The starting design is a 119-residue nanobody that sits across the β-strands of a DUF2653 domain-containing protein from Paenibacillus, touching it with all three CDR loops and part of the framework. Every structure and outcome here is computed, and none is measured.

Target: MRLSEQEIINAICMHLAERKQLQPTQIEVEMMWDEDYGFSAEVHSEGRSYIIIASTIKEAIARYMLTQHNVEVISEQIHLQLNEEIVADIIYN

Starting nanobody: QVQLAETGGGLVQPGGARTLSCAASESITRFLILGWYRQAPGKPRELVAEITMSGRINYGDSLKGRFTISRDNAANTVNLQMNNLAPEDTALYYCNATRIAAGRVVDYWGQGTQVTVSS

The predicted pose of the binder on its target:
Amino acid sequence: MRLSEQEIINAICMHLAERKQLQPTQIEVEMMWDEDYGFSAEVHSEGRSYIIIASTIKEAIARYMLTQHNVEVISEQIHLQLNEEIVADIIYN
Amino acid sequence: QVQLAETGGGLVQPGGARTLSCAASESITRFLILGWYRQAPGKPRELVAEITMSGRINYGDSLKGRFTISRDNAANTVNLQMNNLAPEDTALYYCNATRIAAGRVVDYWGQGTQVTVSS
Repeated sequence: MRLSEQEIINAICMHLAERKQLQPTQIEVEMMWDEDYGFSAEVHSEGRSYIIIASTIKEAIARYMLTQHNVEVISEQIHLQLNEEIVADIIYN
Repeated sequence: QVQLAETGGGLVQPGGARTLSCAASESITRFLILGWYRQAPGKPRELVAEITMSGRINYGDSLKGRFTISRDNAANTVNLQMNNLAPEDTALYYCNATRIAAGRVVDYWGQGTQVTVSS
């Protein structure tokens, strides 16, 4: 299964909104990749910006998979990839 | 170790202007968020302005109309233009830079530069 960049952004918005008691629409996310630091995201919320790292992105994806697809996944099954956009491949087994 | 050095502080008259500059020991393009904070005596440190790698700029409350943050990649500095200064702007101004290092989000801080607005 593959999540598009927009689906990853939605997962992050939902995950962080729940933790902060905000609405997902109050959170804006920019996905990033860098050769040195790998995958991350720039998050904007409540008039401030901060950075989340790949482990936090995968936590959001795992929660999204459980709540939206009724599938339990662990971080080792979640593979961020840089194609024409950033995607997540979910490997079952 | 990343080092940040602030310059441009000093004494200024009310209504005056001042530009603060922060130089980094590494290229500023290596940081994901660059910012200015300030702390007046007896008050918590507060955000003045920040600029992200994606180009988003955030200002502290009530500061948007008077202060402008920018980065100058050629000079390797992040700058804070302050206009129409008032006594309440008297504070120690700190440069801040954020990146990912060793799998963690890491913040670096300068020593600060004092801005004093005389009444």

Numbering runs sequentially along each chain, with no antibody scheme. Binder Leu32 and Ile33 in CDR1, with Ile100 and Val105 in CDR3, gather around target Ile51. CDR2 faces a more polar surface that includes target Glu28, Glu42, His44 and Ser49, while binder Tyr37, Leu47 and Glu50 meet target Arg48. This design is the current lead until a candidate improves on it.

The first candidate modifies the binder through R56N and I100Y, and predicted affinity falls sharply. In the lead, Arg56 forms a salt bridge with target Glu28, and Ile100 rests against target Tyr37, Ile51 and Ile53. Lost charge or added bulk could be responsible, but the candidate has no reliable pose to examine.

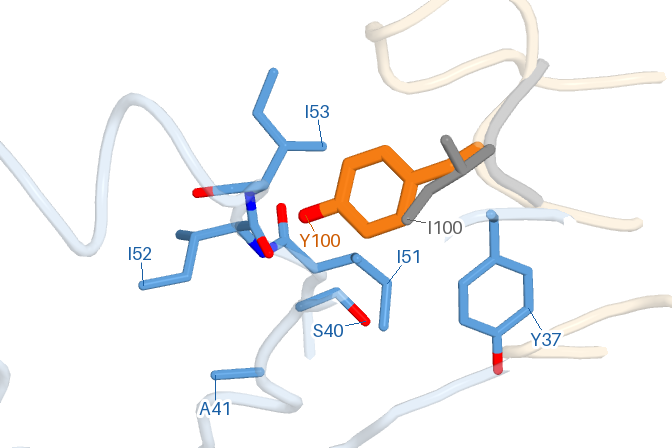
I100Y overlaid on the earlier pose near target Tyr37, Ile51 and Ile53, with the old side chain gray, the new one orange and target residues blue. These views use one predicted model apiece and draw its polar contacts as dashes; the discussion ignores those that don't recur across predictions.

In the presence of T98A and G103V, modelled binding is greatly diminished. In the lead's CDR3, Thr98 makes no lasting contact and Gly103 only grazes target Ile53, so the contacts do not explain the loss. A change in loop shape is one possibility.

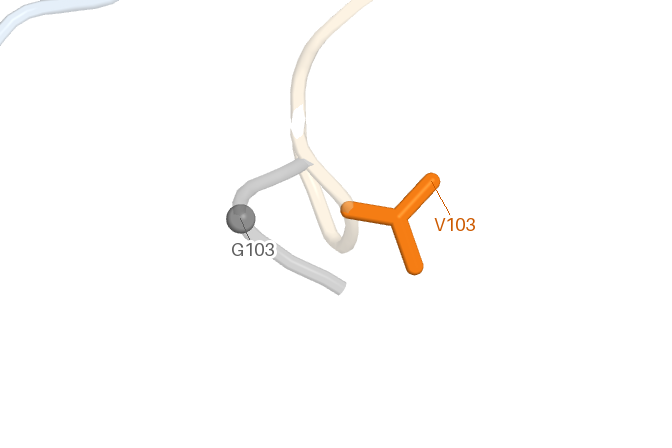
G103V overlaid on the earlier pose, with no target residue near enough to draw.

With R56L and I100L, the binder is predicted to bind far less tightly. Leucine cannot replace Arg56's salt bridge or its hydrogen bond to target His44. Position 100 stays hydrophobic but branches differently, at a cost that cannot be judged separately.

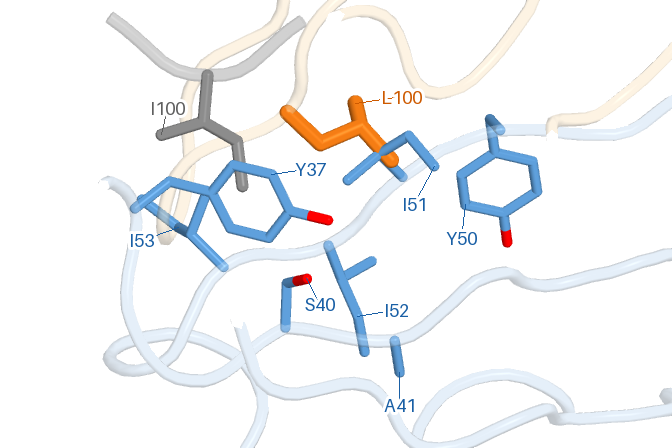
I100L overlaid on the earlier pose, near target Tyr37, Ile51 and Ile53.

The edits I33E and I100V come next, and computed affinity drops steeply. Binder Ile33 lies along target Ser49, Tyr50 and Ile51, where glutamate would probably be partly buried without a countercharge. Valine also shortens the side chain covering the neighbouring hydrophobic patch.

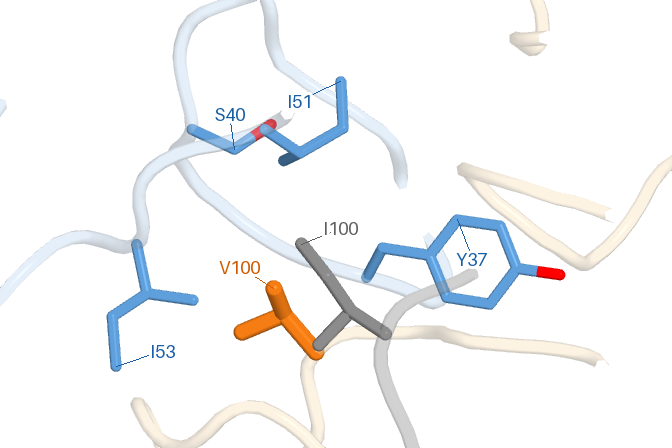
I100V beside target Tyr37, Ser40, Ile51 and Ile53.

When R56Q and N58Y are present, predicted binding is much weaker. Glutamine is polar but offers target Glu28 no positive charge. Binder Asn58 fits against target Gly47 and hydrogen-bonds to Ser49, a close approach that may leave little room for a ring.

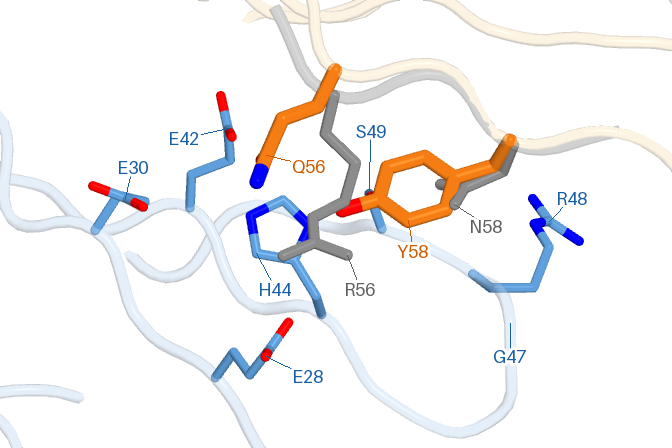
R56Q and N58Y overlaid on the earlier pose, near target Glu28, His44, Gly47 and Ser49.

With S54R and R56K, the binder is expected to hold the target far less tightly. Ser54 hydrogen-bonds to target Glu42 through both backbone and side chain, and its hydroxyl is now gone. Lysine keeps the charge at 56 but lacks arginine's reach and flat guanidinium group. Without a dependable pose, neither edit can be singled out.

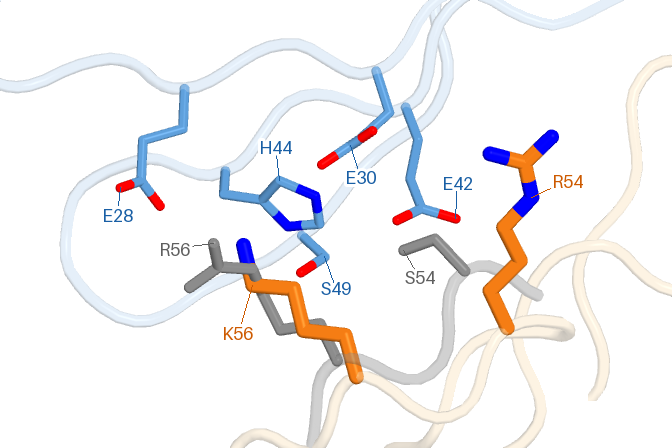
S54R and R56K overlaid on the earlier pose, near target Glu28, Glu30, Glu42 and His44.

T52P and V105T alter CDR2 and CDR3, and modelled affinity falls a long way. Proline cannot supply Thr52's hydrogen bond to target Glu42 and may distort the backbone. Threonine resembles Val105 in shape but would bring a hydroxyl to nonpolar target Ile51.

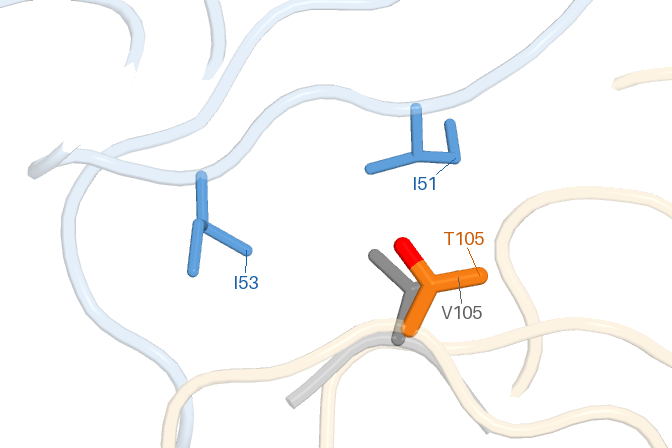
V105T overlaid on the earlier pose, near target Ile51 and Ile53.

In the presence of I33T and R56L, computed binding is severely reduced. Threonine offers less hydrophobic surface to target Tyr50 and Ile51, while leucine again removes the partner of target Glu28. Both regions of the interface may suffer.

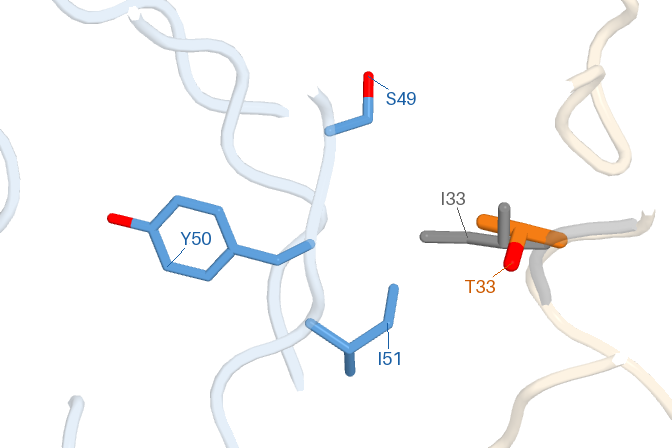
I33T overlaid on the earlier pose, near target Ser49, Tyr50 and Ile51.

With L32E and I100S, the binder's predicted grip is far looser. Leu32 and Ile100 both lean on target Tyr37 and Ile51. A carboxylate and a small hydroxyl side chain would probably cover these largely nonpolar neighbours poorly.

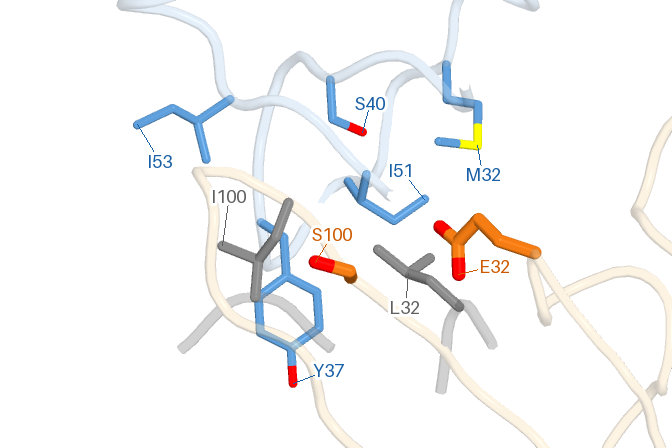
L32E and I100S beside target Met32, Tyr37, Ile51 and Ile53.

CDR2 is modified through T52L and N58L, and predicted affinity declines sharply. Leucine side chains cannot reproduce the hydrogen bonds from Thr52 to target Glu42 and from Asn58 to target Ser49, and extra hydrophobic surface seems a poor substitute. Like its predecessors, this candidate cannot be placed reliably on the target, and the starting design remains the current lead.

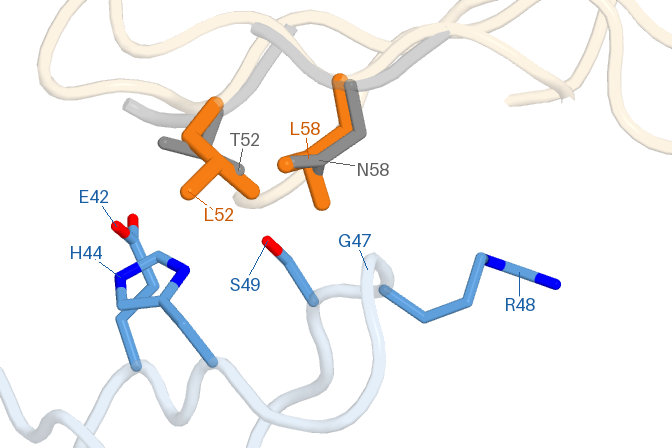
T52L and N58L overlaid on the earlier pose, near target Glu42, Gly47 and Ser49.

In the presence of S54R and R104E, modelled binding is enhanced. Position 54 gives up its hydrogen bonds to target Glu42, and the longer arginine lies against target Glu30 in a salt bridge. Position 104 in CDR3 has no stable contact before or after. The new ion pair is a plausible cause, though the edits are not tested apart. Arg54 can evidently be accommodated, which casts suspicion on R56K in the earlier pairing. Both edits pass into the current lead.

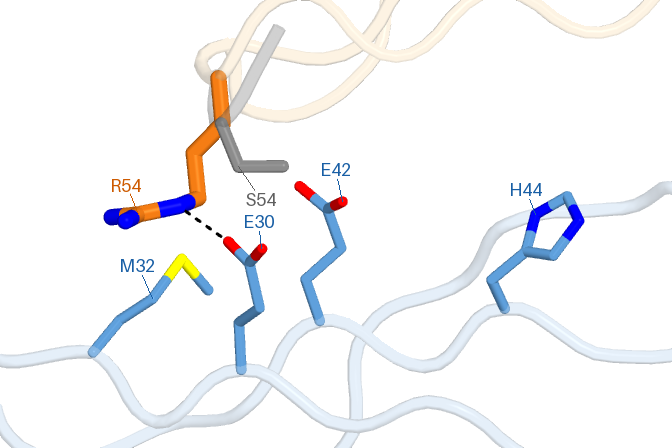
S54R beside target Glu30, Met32, Glu42 and His44.

With E50W and V105L, the binder is computed to bind much less tightly, and the lead stands. Binder Glu50 pairs with target Arg48 and hydrogen-bonds to the backbone of target Ser49. Tryptophan removes that carboxylate and adds bulk, while leucine may fit target Ile51 differently from valine. No trustworthy pose emerges to confirm either effect.

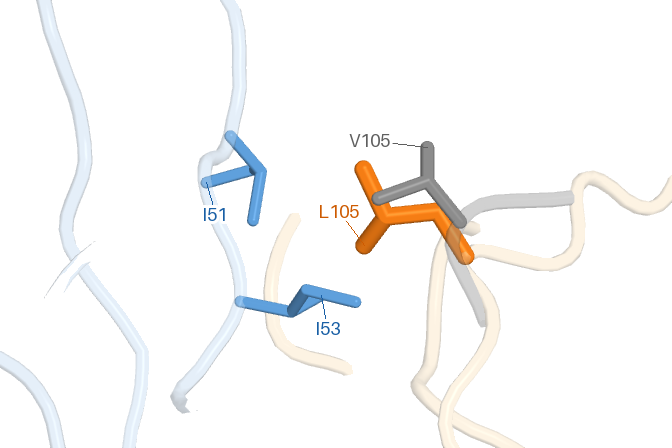
V105L beside target Ile51 and Ile53.

M53R and N58D are introduced into CDR2, and predicted affinity rises. Met53 has no steady partner, whereas Arg53 forms a salt bridge with target Asp34. Asp58 keeps the lead's contacts with target His44 and Gly47 but loses those with Arg48 and Ser49. Elsewhere, binder Glu50 settles against target Arg48 and binder Arg54 against target Glu42, while Arg56 loses a salt bridge that it makes to Glu42 in the preceding lead. The pairing with Asp34 may outweigh these losses. Both edits are carried forward.

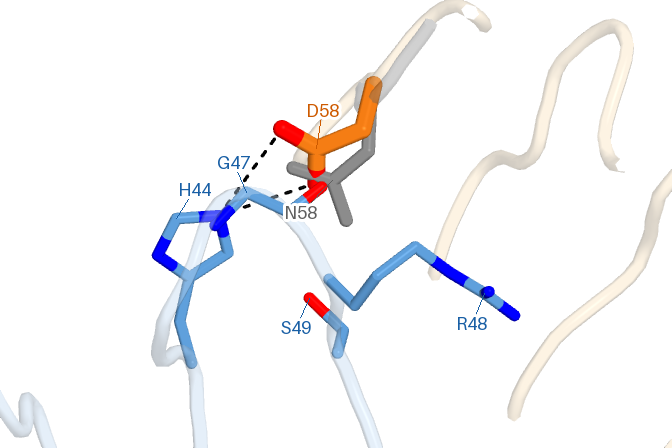
N58D beside target His44, Gly47, Arg48 and Ser49.

When F31Y and R54W are present, modelled binding is greatly diminished. Position 31 in CDR1 loses its faint touch on target Tyr37. Trp54 rests on target Met32, giving up arginine's packing against Glu30 and Glu42 and its salt bridge to Glu30. Binder Arg56 regains its bridge to target Glu42, and Glu50 loses its packing against target Arg48. An aromatic ring seems a poor exchange beside these acidic residues, although F31Y may contribute. Neither edit is kept.

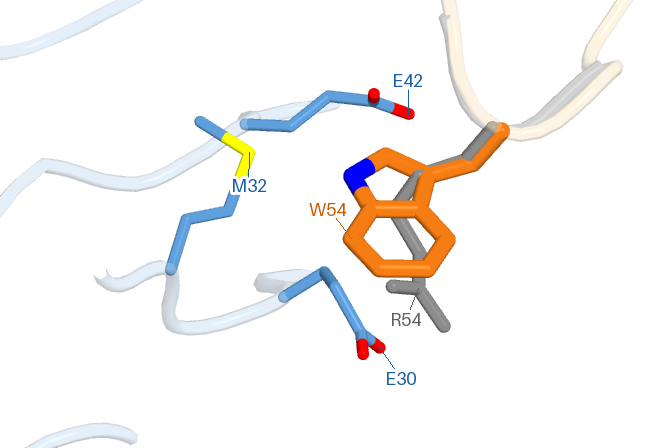
R54W beside target Glu30, Met32 and Glu42.

With R99L and I100E, the binder is expected to bind far more weakly, leaving the lead unchanged. Binder Arg99 only brushes target Tyr37, whereas Ile100 covers the hydrophobic patch. Placing a charge on that patch is the likelier problem, though the candidate's pose is too uncertain to show it.

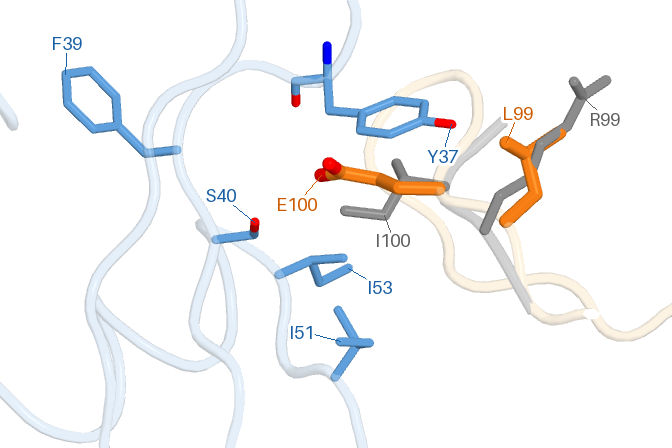
R99L and I100E overlaid on the earlier pose, near target Tyr37, Ile51 and Ile53.

The binder is modified through D58N and R99T, and computed affinity rises. The restored Asn58 trades a hydrogen bond with target His44 for one with Ser49 and again lies against Arg48 as well as Gly47. Thr99 hydrogen-bonds to target Tyr37, which arginine scarcely touches. Binder Arg54 also gains contact with target Met32 and a backbone hydrogen bond to Glu42. Either edit could account for the gain, and both enter the current lead.

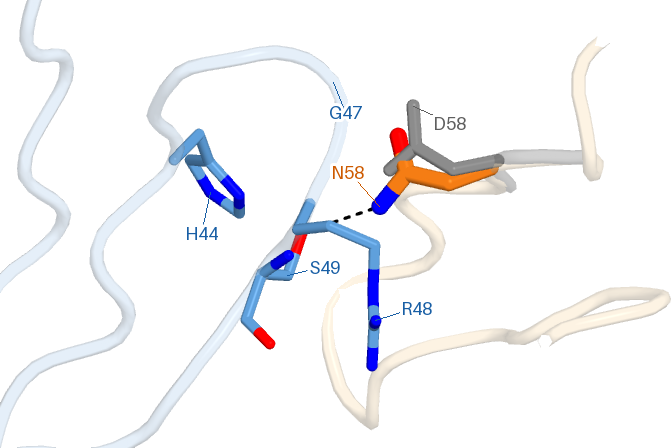
D58N beside target His44, Gly47, Arg48 and Ser49.

In the presence of T52I and R56Y, predicted binding is far weaker. Isoleucine keeps threonine's branching but has no hydroxyl for target Glu42. Tyrosine might lie against target His44 but cannot form a salt bridge with Glu28. Both explanations are inferred from the lead, since the candidate finds no convincing pose.

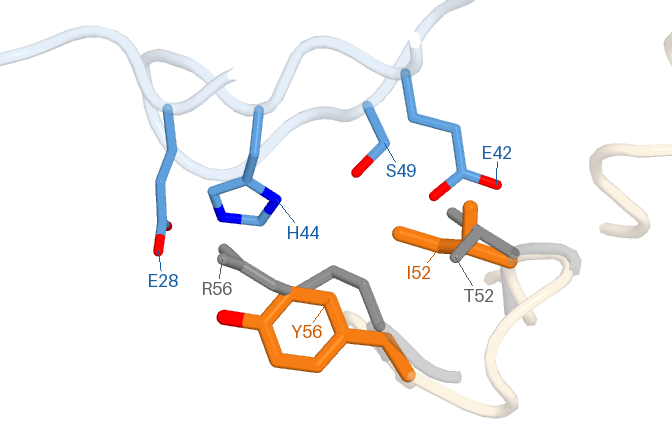
T52I and R56Y beside target Glu28, Glu42, His44 and Ser49.

The best design overall is the lead produced by D58N and R99T. It differs from the start by M53R, S54R, R99T and R104E, and is predicted to bind far more strongly.

Final nanobody: QVQLAETGGGLVQPGGARTLSCAASESITRFLILGWYRQAPGKPRELVAEITRRGRINYGDSLKGRFTISRDNAANTVNLQMNNLAPEDTALYYCNATTIAAGEVVDYWGQGTQVTVSS

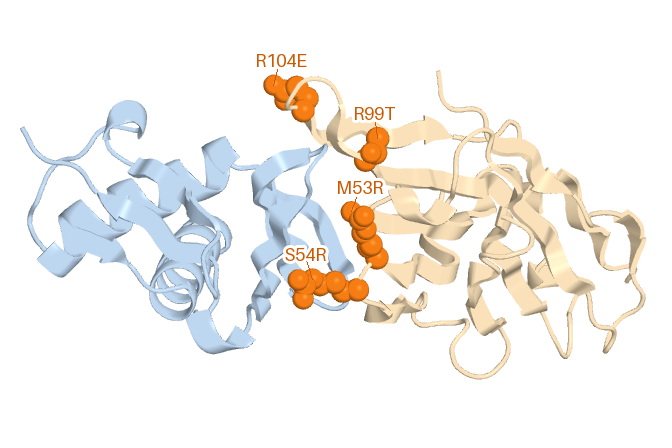
The whole final complex, with the target pale blue, the binder pale orange and the side chains that differ from the start as orange spheres.

Against this target, the predictions favor a CDR2 that brings arginines to the acidic residues: Arg53 paired with target Asp34, Arg54 lying across target Glu30, Met32 and Glu42, and Arg56 paired with target Glu28. Every candidate that replaces Arg56, even with lysine, fares far worse, though each also carries another edit. Short polar side chains supply the hydrogen bonds, from Thr52 to target Glu42, Asn58 to target Ser49 and Thr99 to target Tyr37. Binder Glu50 remains the partner of target Arg48, and the untested Arg30 that of target Asp36. Binder Glu104 has no evident role at the interface.

Around target Ile51, the predictions favor keeping the aliphatic Leu32, Ile33, Ile100 and Val105. As far as paired edits can show, the changes to avoid are charged or polar groups in that cluster, hydrophobic replacements for the polar contacts of CDR2, and bulky rings where a charged side chain already meets its opposite.